Nanobody mutations against a Filomicrobium UPF0102 protein

The target is UPF0102 protein YBN1229_v1_0847 from Filomicrobium.

Target sequence: MADDAEARRWKRQRRRRYFSGLMAERVAATWLMFKGYRVLGRRVRTAGGEIDLIAVRGRRLAFVEVKQRRNVGAAQASIQLRQRQRVRRAAELWLSKRRSFENHDVGFDVVFLVPWRWPLHIQNGLSDHELR

Starting nanobody, numbered sequentially along the chain: EVQLVESGGGVVQPGGSLRLSCAASGSSLTNPSAAWYRQAPGKQRELVALIIPGLGTNSADSVKGRFTISRVNAKDTVYLQMNSLRPEDTALYYCYMVVDVGDEFYSYWGQGTLVTVSS

A model of the two together, with the target as the first chain:
């Protein structure tokens, strides 16, 4: 995987790195709003870590991680268990101070930003059990 | 209050073209993201095309190569160019815009403009 094609992909990925984390989250938030979500917060800090986006649609409350990847295959390969545990901990702390969401269905989602494609919103993409 | 006003809908023969416009009134929007949706009778509203500053534009697979969303520089007017129209493109077309101001997001819907593709 370390050939000239890989180097060319790496150079293109570097250009995409010029999207700041703030811009990536703005794009993801806008995409979620296109899907009917309302954004409750961006870059929300808790004692358990930072949450990229918190969004709600009806009774569904989503804690969302935003990732930038070269293509769909790289996006699918990048979902990791440790990231899931971190986001869950941060979400639990955020929720502990907010009773208004106690009856919401909580999701741990990923939004992948892939060039020349619609953003990929994977509901419960940070979960071992794919809850739908 | 900001209001989105669509225009450019109408009746056109198959194979024809239309250009839809969407303009904000009441207040200027700064660098909005925008999308066009459509809803045919008895169907759910579907996303047709979008433009997000920083990401670019995109169109749904069903209209790719035929429909193009665009925005004129320094304006908050958004267009949907529709070419090679087919009867299945018949629908009410809605404009939707999103802006972020500080840490808050605001969104606005238009009331829709009707496109009918028939002989």
């Amino acid at each position: 995987m370390a050939d000239d094609a890989e180097a060319r992909r790496w150079k293109r990925q570097r250009r995409r790195r010029y999207f700041s984390g703030l811009m990536a989250e703005r794009v993801a938030a806008t995409w979620l709003m296109f899907k009917g979500y309302r954004v409750l917060g961006r870059r929300v800090r808790t004692a358990g870590g930072e949450i990229d986006l918190i969004a709600v649609r009806g009774r569904r409350l989503a804690f969302v991680e935003v990732k930038q990847r070269r293509n769909v295959g790289a996006a699918q390969a990048s979902i990791q268990l440790r990231q899931r545990q971190r986001v869950r901990r941060a979400a639990e702390l955020w929720l502990s101070k907010r009773r208004s969401f106690e009856n919401h269905d909580v999701g741990f989602d990923v939004v992948f930003l892939v060039p020349w494609r619609w953003p990929l919103h994977i509901q419960n993409g940070l979960s071992d059990h794919e809850l739908r | 209050e900001v209001q989105l006003v669509e225009s450019g809908g109408g009746v056109v023969q198959p194979g024809g073209s239309l250009r839809l416009s969407c303009a904000a009134s009441g207040s200027s929007l700064t660098n909005p993201s925008a999308a066009w949706y459509r809803q045919a009778p008895g169907k759910q509203r579907e996303l047709v095309a979008l433009i997000i500053p920083g990401l670019g534009t995109n169109s749904a697979d069903s209209v790719k190569g035929r429909f193009t969303i665009s925005r004129v520089n320094a304006k908050d007017t958004v267009y949907l160019q529709m070419n090679s129209l087919r009867p299945e493109d018949t629908a009410l077309y809605y404009c939707y815009m999103v802006v972020d101001v500080g840490d808050e997001f605001y969104s606005y819907w238009g009331q829709g403009t009707l496109v009918t593709v028939s002989s």

All structures and binding effects here are computer predictions, not measurements.

Candidate 1. The nanobody's CDR2 takes one mutation, threonine 57 to glycine, at a residue with no lasting target contact. The change is computed to be favorable, and this becomes the working design. Gly57 makes no lasting contact either, so the gain may come from freeing the loop's backbone.

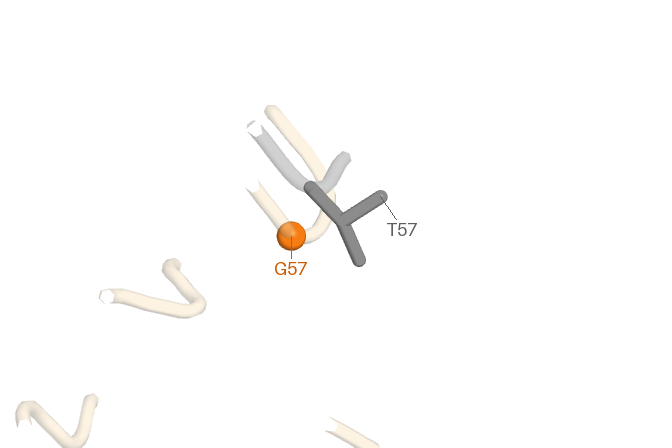
Threonine 57 to glycine, with the old side chain gray and the new residue orange; target residues, blue in these close-ups, are too distant to appear. These views use one predicted model apiece and draw its polar contacts as dashes; a bond that most other predictions lack is treated as absent in the text.

Candidate 2. Serine 59 to leucine in CDR2 is paired with phenylalanine 105 to glutamate in CDR3. Ser59 grazes the target's Trp118, while Phe105 rests against its Ala29, Met33, Val39 and Arg42. The pair is computed to be strongly unfavorable and is dropped. No reliable binding pose emerges. Putting a charge on that largely nonpolar patch is a plausible cause, though neither mutation is tested alone.

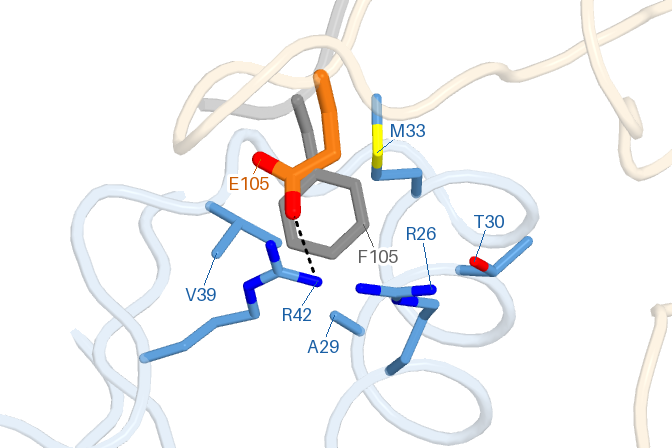
Phenylalanine 105 to glutamate, with target Ala29, Met33, Val39 and Arg42.

Candidate 3. CDR2 receives isoleucine 51 to leucine, leucine 55 to isoleucine and asparagine 58 to tyrosine; CDR3 receives aspartate 103 to tyrosine. Ile51 has no stable contact, Leu55 meets target Phe19, Val27 and Pro119, Asn58 meets target Trp118, and Asp103 brushes target Arg42. Computed to be very unfavorable, the set is discarded. Leu51 stays out of contact and the tyrosines lie against Trp118 and Arg42, but Ile55 loses Pro119 and the nanobody's Leu47 loses Trp118. Thinner nonpolar packing may be responsible.

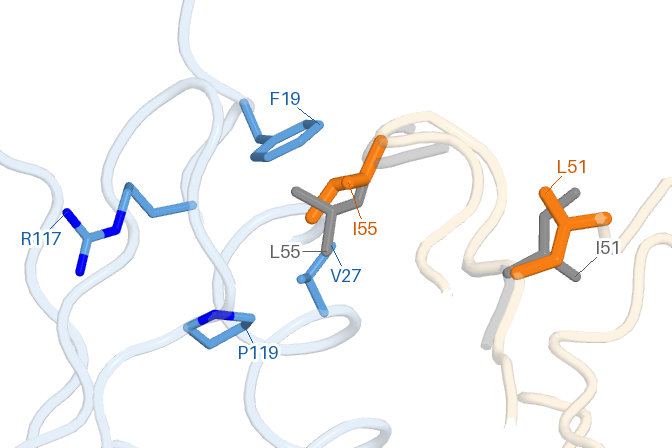
Leucine 55 to isoleucine and isoleucine 51 to leucine, with target Phe19, Val27 and Pro119.

Candidate 4. The mutation is isoleucine 52 to phenylalanine, where CDR2 lies against Val27, Thr30 and Phe34 of a target helix. Its effect is computed to be about neutral, so Ile52 stays. The ring keeps those partners and adds the target's Pro119, which the nanobody's Leu55 loses, suggesting an even trade.

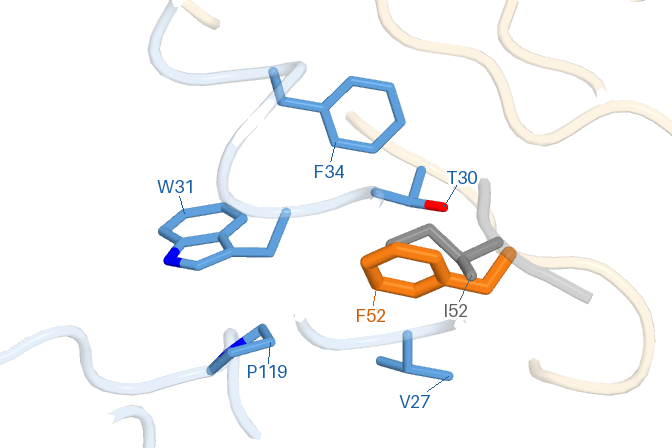
Isoleucine 52 to phenylalanine, with target Val27, Thr30, Phe34 and Pro119.

Candidate 5. In CDR3, serine 107 to glutamine replaces a residue that only skims the target's Met33. The computed effect is negligible, and the working design stands. Gln107 holds no lasting contact, consistent with a peripheral position.

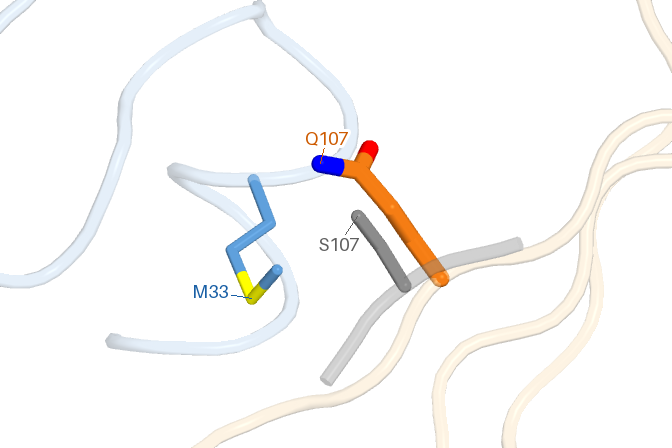
Serine 107 to glutamine, with target Met33.

Candidate 6. CDR2 takes leucine 55 to tyrosine and serine 59 to aspartate. Leu55 contacts the target's Phe19, Val27 and Pro119, and Ser59 brushes its Trp118. Together they are computed to be favorable, and both enter the working design. Tyr55 retains leucine's partners, adds target Leu113 and hydrogen-bonds to the backbone of target Val114 and Arg117, while Asp59 remains marginal. A ring with a polar tip seems suited to a nonpolar pocket edged by exposed backbone, although the two mutations are not separated.

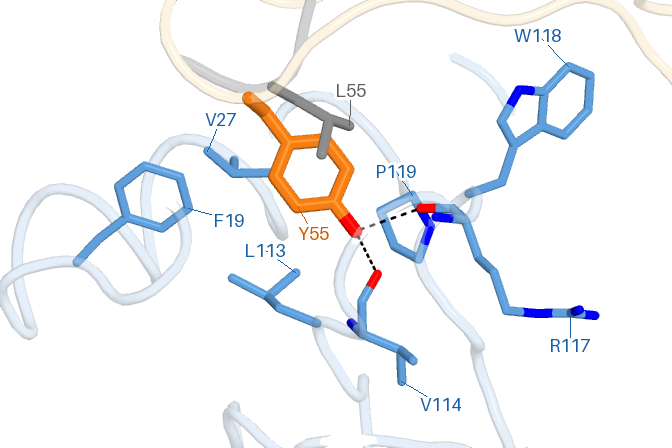
Leucine 55 to tyrosine, with target Phe19, Val27, Leu113, Val114, Arg117 and Pro119.

Candidate 7. The mutations are serine 33 to threonine in CDR1, glycine 54 to glutamate in CDR2, and glycine 102 to lysine and serine 107 to phenylalanine in CDR3. Gly102's backbone hydrogen-bonds to target Arg42. Ser33 grazes target Thr30 and Phe34, Gly54 target Phe19, and Ser107 target Met33. The combination is computed to be highly unfavorable and is abandoned. The nanobody has no dependable placement. Every mutation adds bulk, so crowding or lost glycine flexibility could explain this.

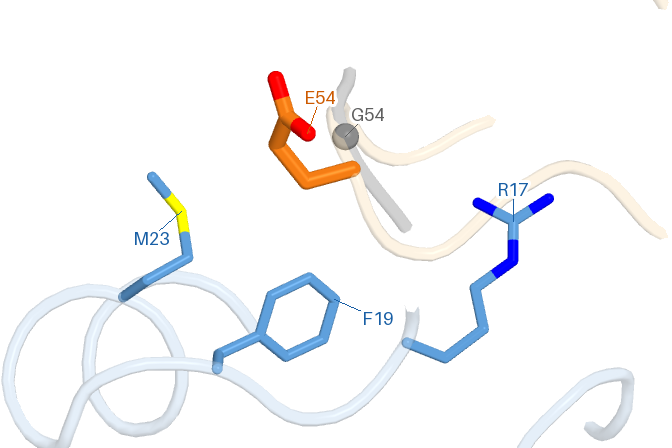
Glycine 54 to glutamate, with target Arg17, Phe19 and Met23.

Candidate 8. Tyrosine 55 to histidine accompanies aspartate 59 to isoleucine in CDR2. Tyr55 occupies its pocket with hydrogen bonds to the target backbone, and Asp59 skims target Trp118. A large unfavorable effect is computed, and neither is kept. His55 retains only target Val27 and the bond to Arg117, probably being too short and polar for the pocket. Ile59 stays marginal, and the nanobody's Ala60 loses Trp118.

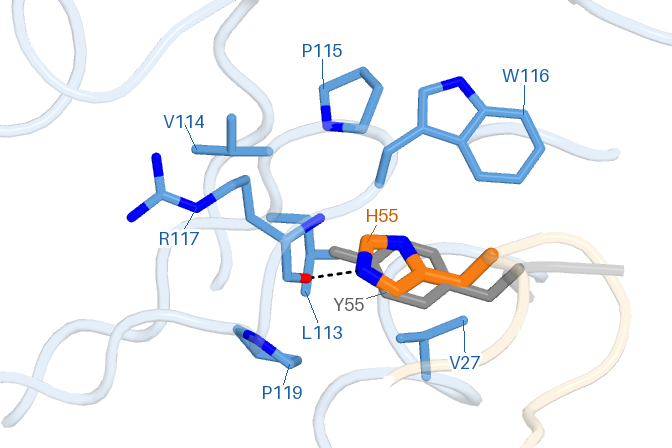
Tyrosine 55 to histidine, with target Val27, Leu113, Val114, Arg117 and Pro119.

Candidate 9. Glycine 54 to leucine, tyrosine 55 to valine and aspartate 59 to glutamate in CDR2 join tyrosine 96 to serine in CDR3. Tyr55 fills its pocket and Tyr96 leans on target Phe34; Gly54 and Asp59 brush target Phe19 and Trp118, respectively. This candidate is computed to be unfavorable and is set aside. Val55 keeps only Phe19, and the nanobody's Ser96 and Ile52 retreat from Phe34. New contacts from its Leu54 to target Met23 and its Ser33 to Phe34 apparently cannot replace two aromatic rings.

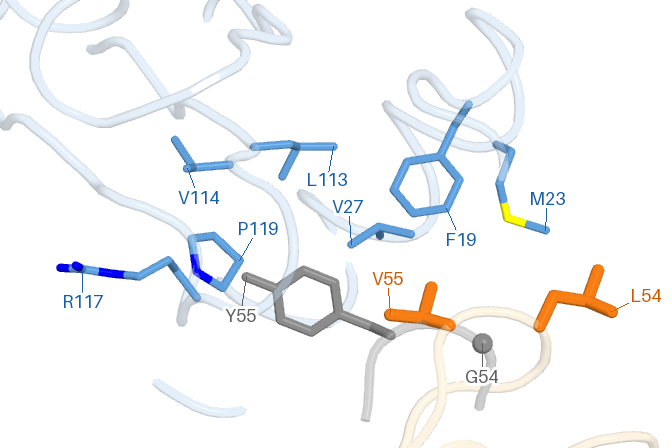
Tyrosine 55 to valine and glycine 54 to leucine, with target Phe19, Met23, Val27 and Leu113.

Candidate 10. Serine 33 to leucine alters a CDR1 residue in light contact with the target's Thr30 and Phe34. On its own, it is computed to be strongly unfavorable, so serine remains. No convincing pose is found. There may be little room against the target helix, which would also fit the threonine in candidate 7.

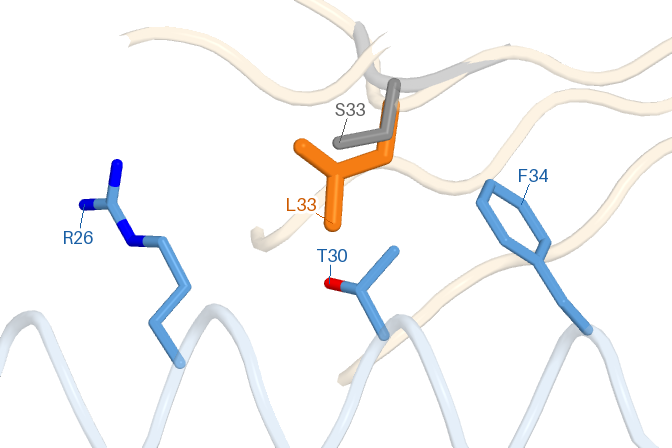
Serine 33 to leucine, overlaid on the earlier design's pose, with target Arg26, Thr30 and Phe34.

Candidate 11. Asparagine 58 to leucine in CDR2 comes with tyrosine 96 to tryptophan, glutamate 104 to tryptophan and serine 107 to valine in CDR3. Asn58 lies against target Trp118, Tyr96 against target Phe34, and Ser107 brushes target Met33; Glu104 has no stable partner. The computed result is very unfavorable, leaving the working design unchanged. Leu58 adds target Trp116 and Arg117, but Trp96 only grazes Met33 and Phe34, and Trp104 and Val107 make slight contacts. Poorer packing at Phe34 may contribute.

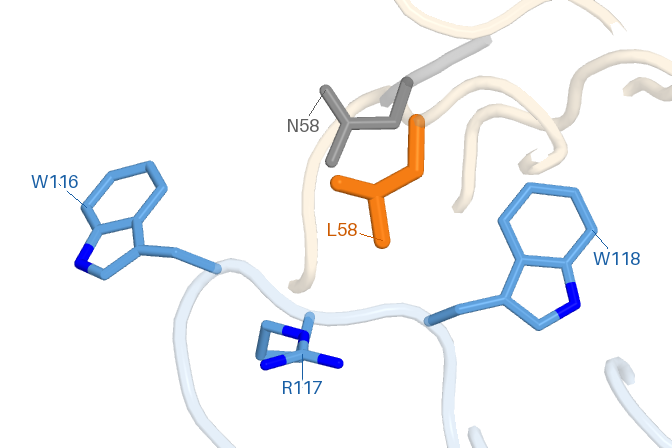
Asparagine 58 to leucine, with target Trp116, Arg117 and Trp118.

Candidate 12. The sole mutation is tyrosine 55 to arginine, at the CDR2 residue touching target Phe19, Val27, Leu113 and Pro119 and bonding to the backbone of Val114 and Arg117. It is computed to be markedly unfavorable, and tyrosine stays. Arginine preserves the hydrogen bonds but loses Leu113 and Pro119. The bonds alone appear insufficient, and a charge probably suits this nonpolar pocket poorly.

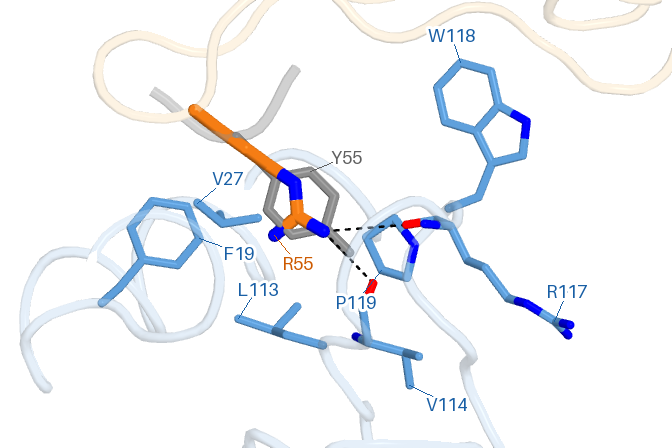
Tyrosine 55 to arginine, with target Phe19, Val27, Leu113, Val114, Arg117 and Pro119.

Candidate 13. Tyrosine 55 to leucine, in the same pocket, is combined with three CDR3 mutations: aspartate 100 to glutamate, aspartate 103 to glycine and phenylalanine 105 to tyrosine. Asp100 forms salt bridges with target Arg26 and Arg42, Asp103 skims Arg42, and Phe105 covers both arginines and target Ala29, Met33 and Val39. Overall the set is computed to be unfavorable and is not retained. Glu100 keeps the salt bridges, Gly103 loses contact, and Tyr105 keeps only the nonpolar partners. Leu55 reaches just target Trp10 and Phe19, without hydrogen bonds, a likely part of the cost.

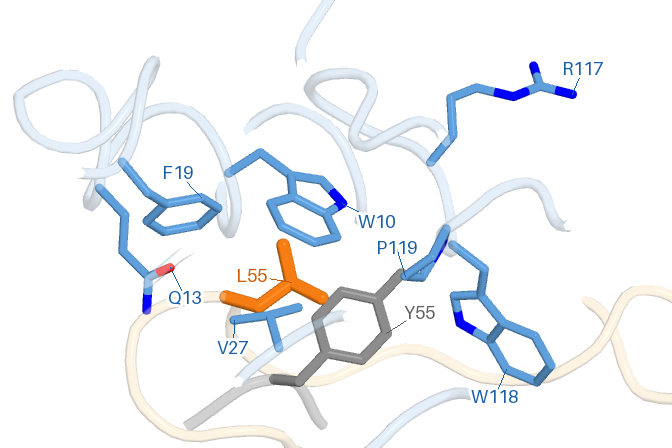
Tyrosine 55 to leucine, with target Trp10, Phe19, Val27 and Pro119.

Candidate 14. Aspartate 59 to tyrosine in CDR2 is paired with valine 98 to leucine in CDR3. Asp59 grazes the target's Trp118, and Val98 sits against its Thr30, Met33 and Phe34. An unfavorable effect is computed, and both are dropped. Each new residue keeps the same partners, so the contacts leave the loss unexplained.

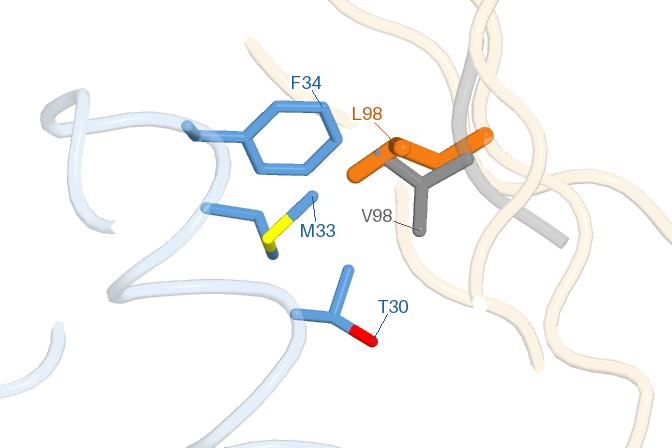
Valine 98 to leucine, with target Thr30, Met33 and Phe34.

Candidate 15. The mutations are asparagine 31 to aspartate in CDR1, proline 53 to valine in CDR2, and aspartate 100 to isoleucine and phenylalanine 105 to tyrosine in CDR3. Asn31 and Pro53 lack lasting contacts, Asp100 pairs with target Arg26 and Arg42, and Phe105 covers the patch around target Met33. The group is computed to be favorable, and all four join the working design. Ile100 gives up the salt bridges but still lies along Arg26, Tyr105 hydrogen-bonds to Arg42, and Val53 brushes target Met23 and Val27; Asp31 stays out of contact. The nanobody's Ile52 gains target Trp31, and its Tyr55 and Asn58 gain target Trp10. Broader packing may outweigh the lost charge pairs, but no single mutation can be credited.

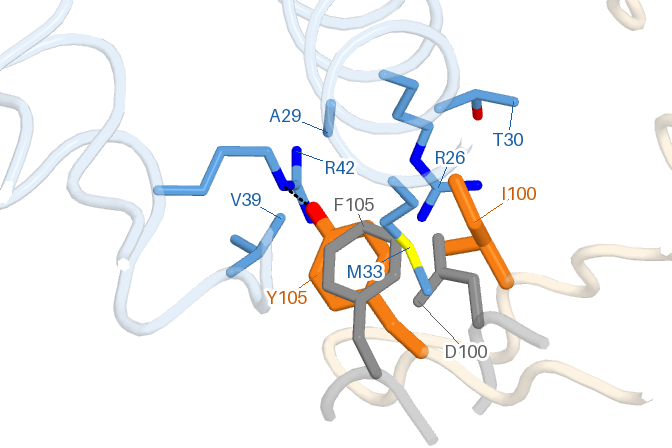
Phenylalanine 105 to tyrosine and aspartate 100 to isoleucine, with target Arg26, Ala29, Met33, Val39 and Arg42.

Candidate 16. CDR2 takes leucine 50 to methionine and glycine 57 to arginine; CDR3 takes tyrosine 105 to glycine and tyrosine 106 to phenylalanine. Leu50 contacts target Trp31, Phe34 and Trp118, and Gly57 brushes target Trp10 and Gln13. Tyr105 spans the Met33 patch and bonds to Arg42, while Tyr106 skims Met33. These changes are computed to be unfavorable and are left behind. The pose shifts, Met50 loses Trp31, Arg57 finds no stable partner, and Gly105 merely grazes Met33. The lost packing probably outweighs new bonds from the nanobody's Tyr96 and Ile100 to target Met33 and Arg26.

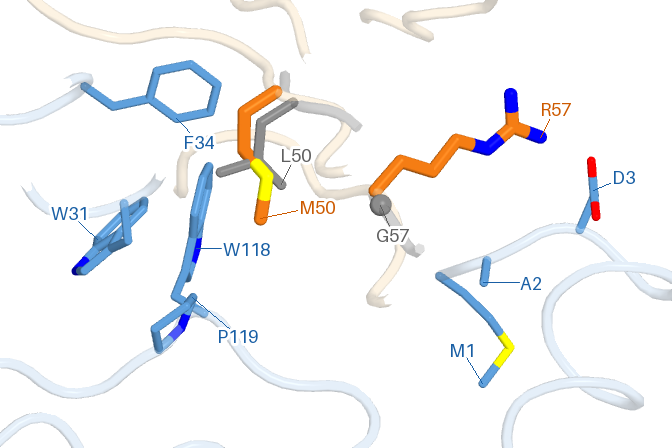
Leucine 50 to methionine and glycine 57 to arginine, with target Trp31, Phe34 and Trp118.

Candidate 17. Isoleucine 52 to histidine and glycine 54 to glutamate in CDR2 accompany tyrosine 96 to phenylalanine and tyrosine 106 to phenylalanine in CDR3. Ile52 touches target Val27, Thr30, Trp31, Phe34 and Pro119, and Tyr96 meets Phe34. Gly54 and Tyr106 graze target Phe19 and Met33, respectively. The outcome is computed to be strongly unfavorable, and the working design holds. Both phenylalanines keep their partners and Glu54 reaches target Met23, but His52 retains only Val27 and Thr30, and the nanobody's Asn58 loses its backbone bond to target Trp118. A polar ring may fit poorly where isoleucine and phenylalanine both serve.

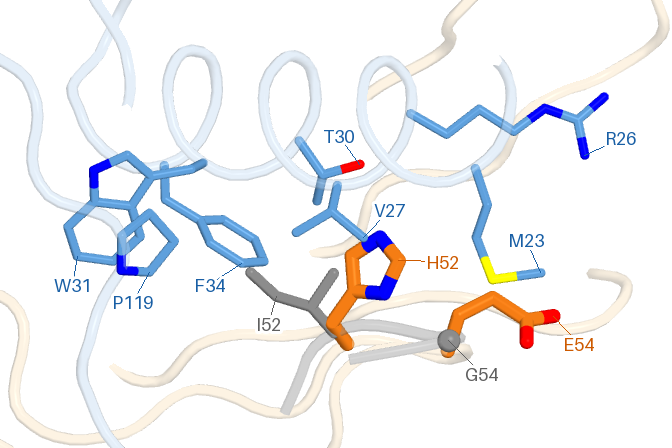
Isoleucine 52 to histidine and glycine 54 to glutamate, with target Met23, Val27, Thr30, Trp31 and Phe34.

The best design is candidate 15, which also carries the mutations of candidates 1 and 6. Its interface is confidently predicted and computed to be far more favorable than the starting one.

Final sequence: EVQLVESGGGVVQPGGSLRLSCAASGSSLTDPSAAWYRQAPGKQRELVALIIVGYGGNDADSVKGRFTISRVNAKDTVYLQMNSLRPEDTALYYCYMVVIVGDEYYSYWGQGTLVTVSS

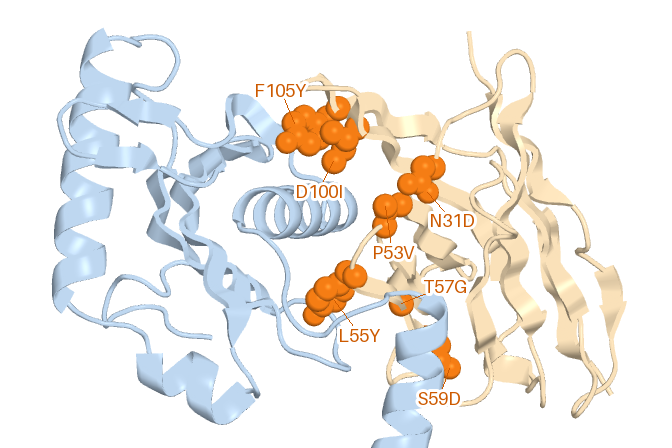
The final complex, with the target pale blue, the nanobody pale orange and side chains differing from the start as orange spheres.

The predictions favor broad nonpolar coverage of the target's Val27 to Phe34 helix and nearby Trp118. The nanobody supplies this through Ala35, Leu47, Leu50, Ile52, Tyr96 and Val98, while Tyr37 hydrogen-bonds to the backbone of target Phe34. At nanobody position 55, they favor tyrosine, which both fills the pocket at target Phe19, Val27, Leu113 and Pro119 and bonds to the backbone beside it. Position 105 appears to need an aromatic ring over target Ala29, Met33 and Val39. Salt bridges from position 100 seem dispensable, with Tyr105 and Asp103 engaging target Arg42 instead.

The predictions also favor a small residue at nanobody position 33 and glycine at 57. They argue against leucine at 33 and arginine at 55. Less certainly, because these mutations come in groups, they discourage shrinking 55, 96 or 105, enlarging 54, or placing histidine at 52 or a charge at 105.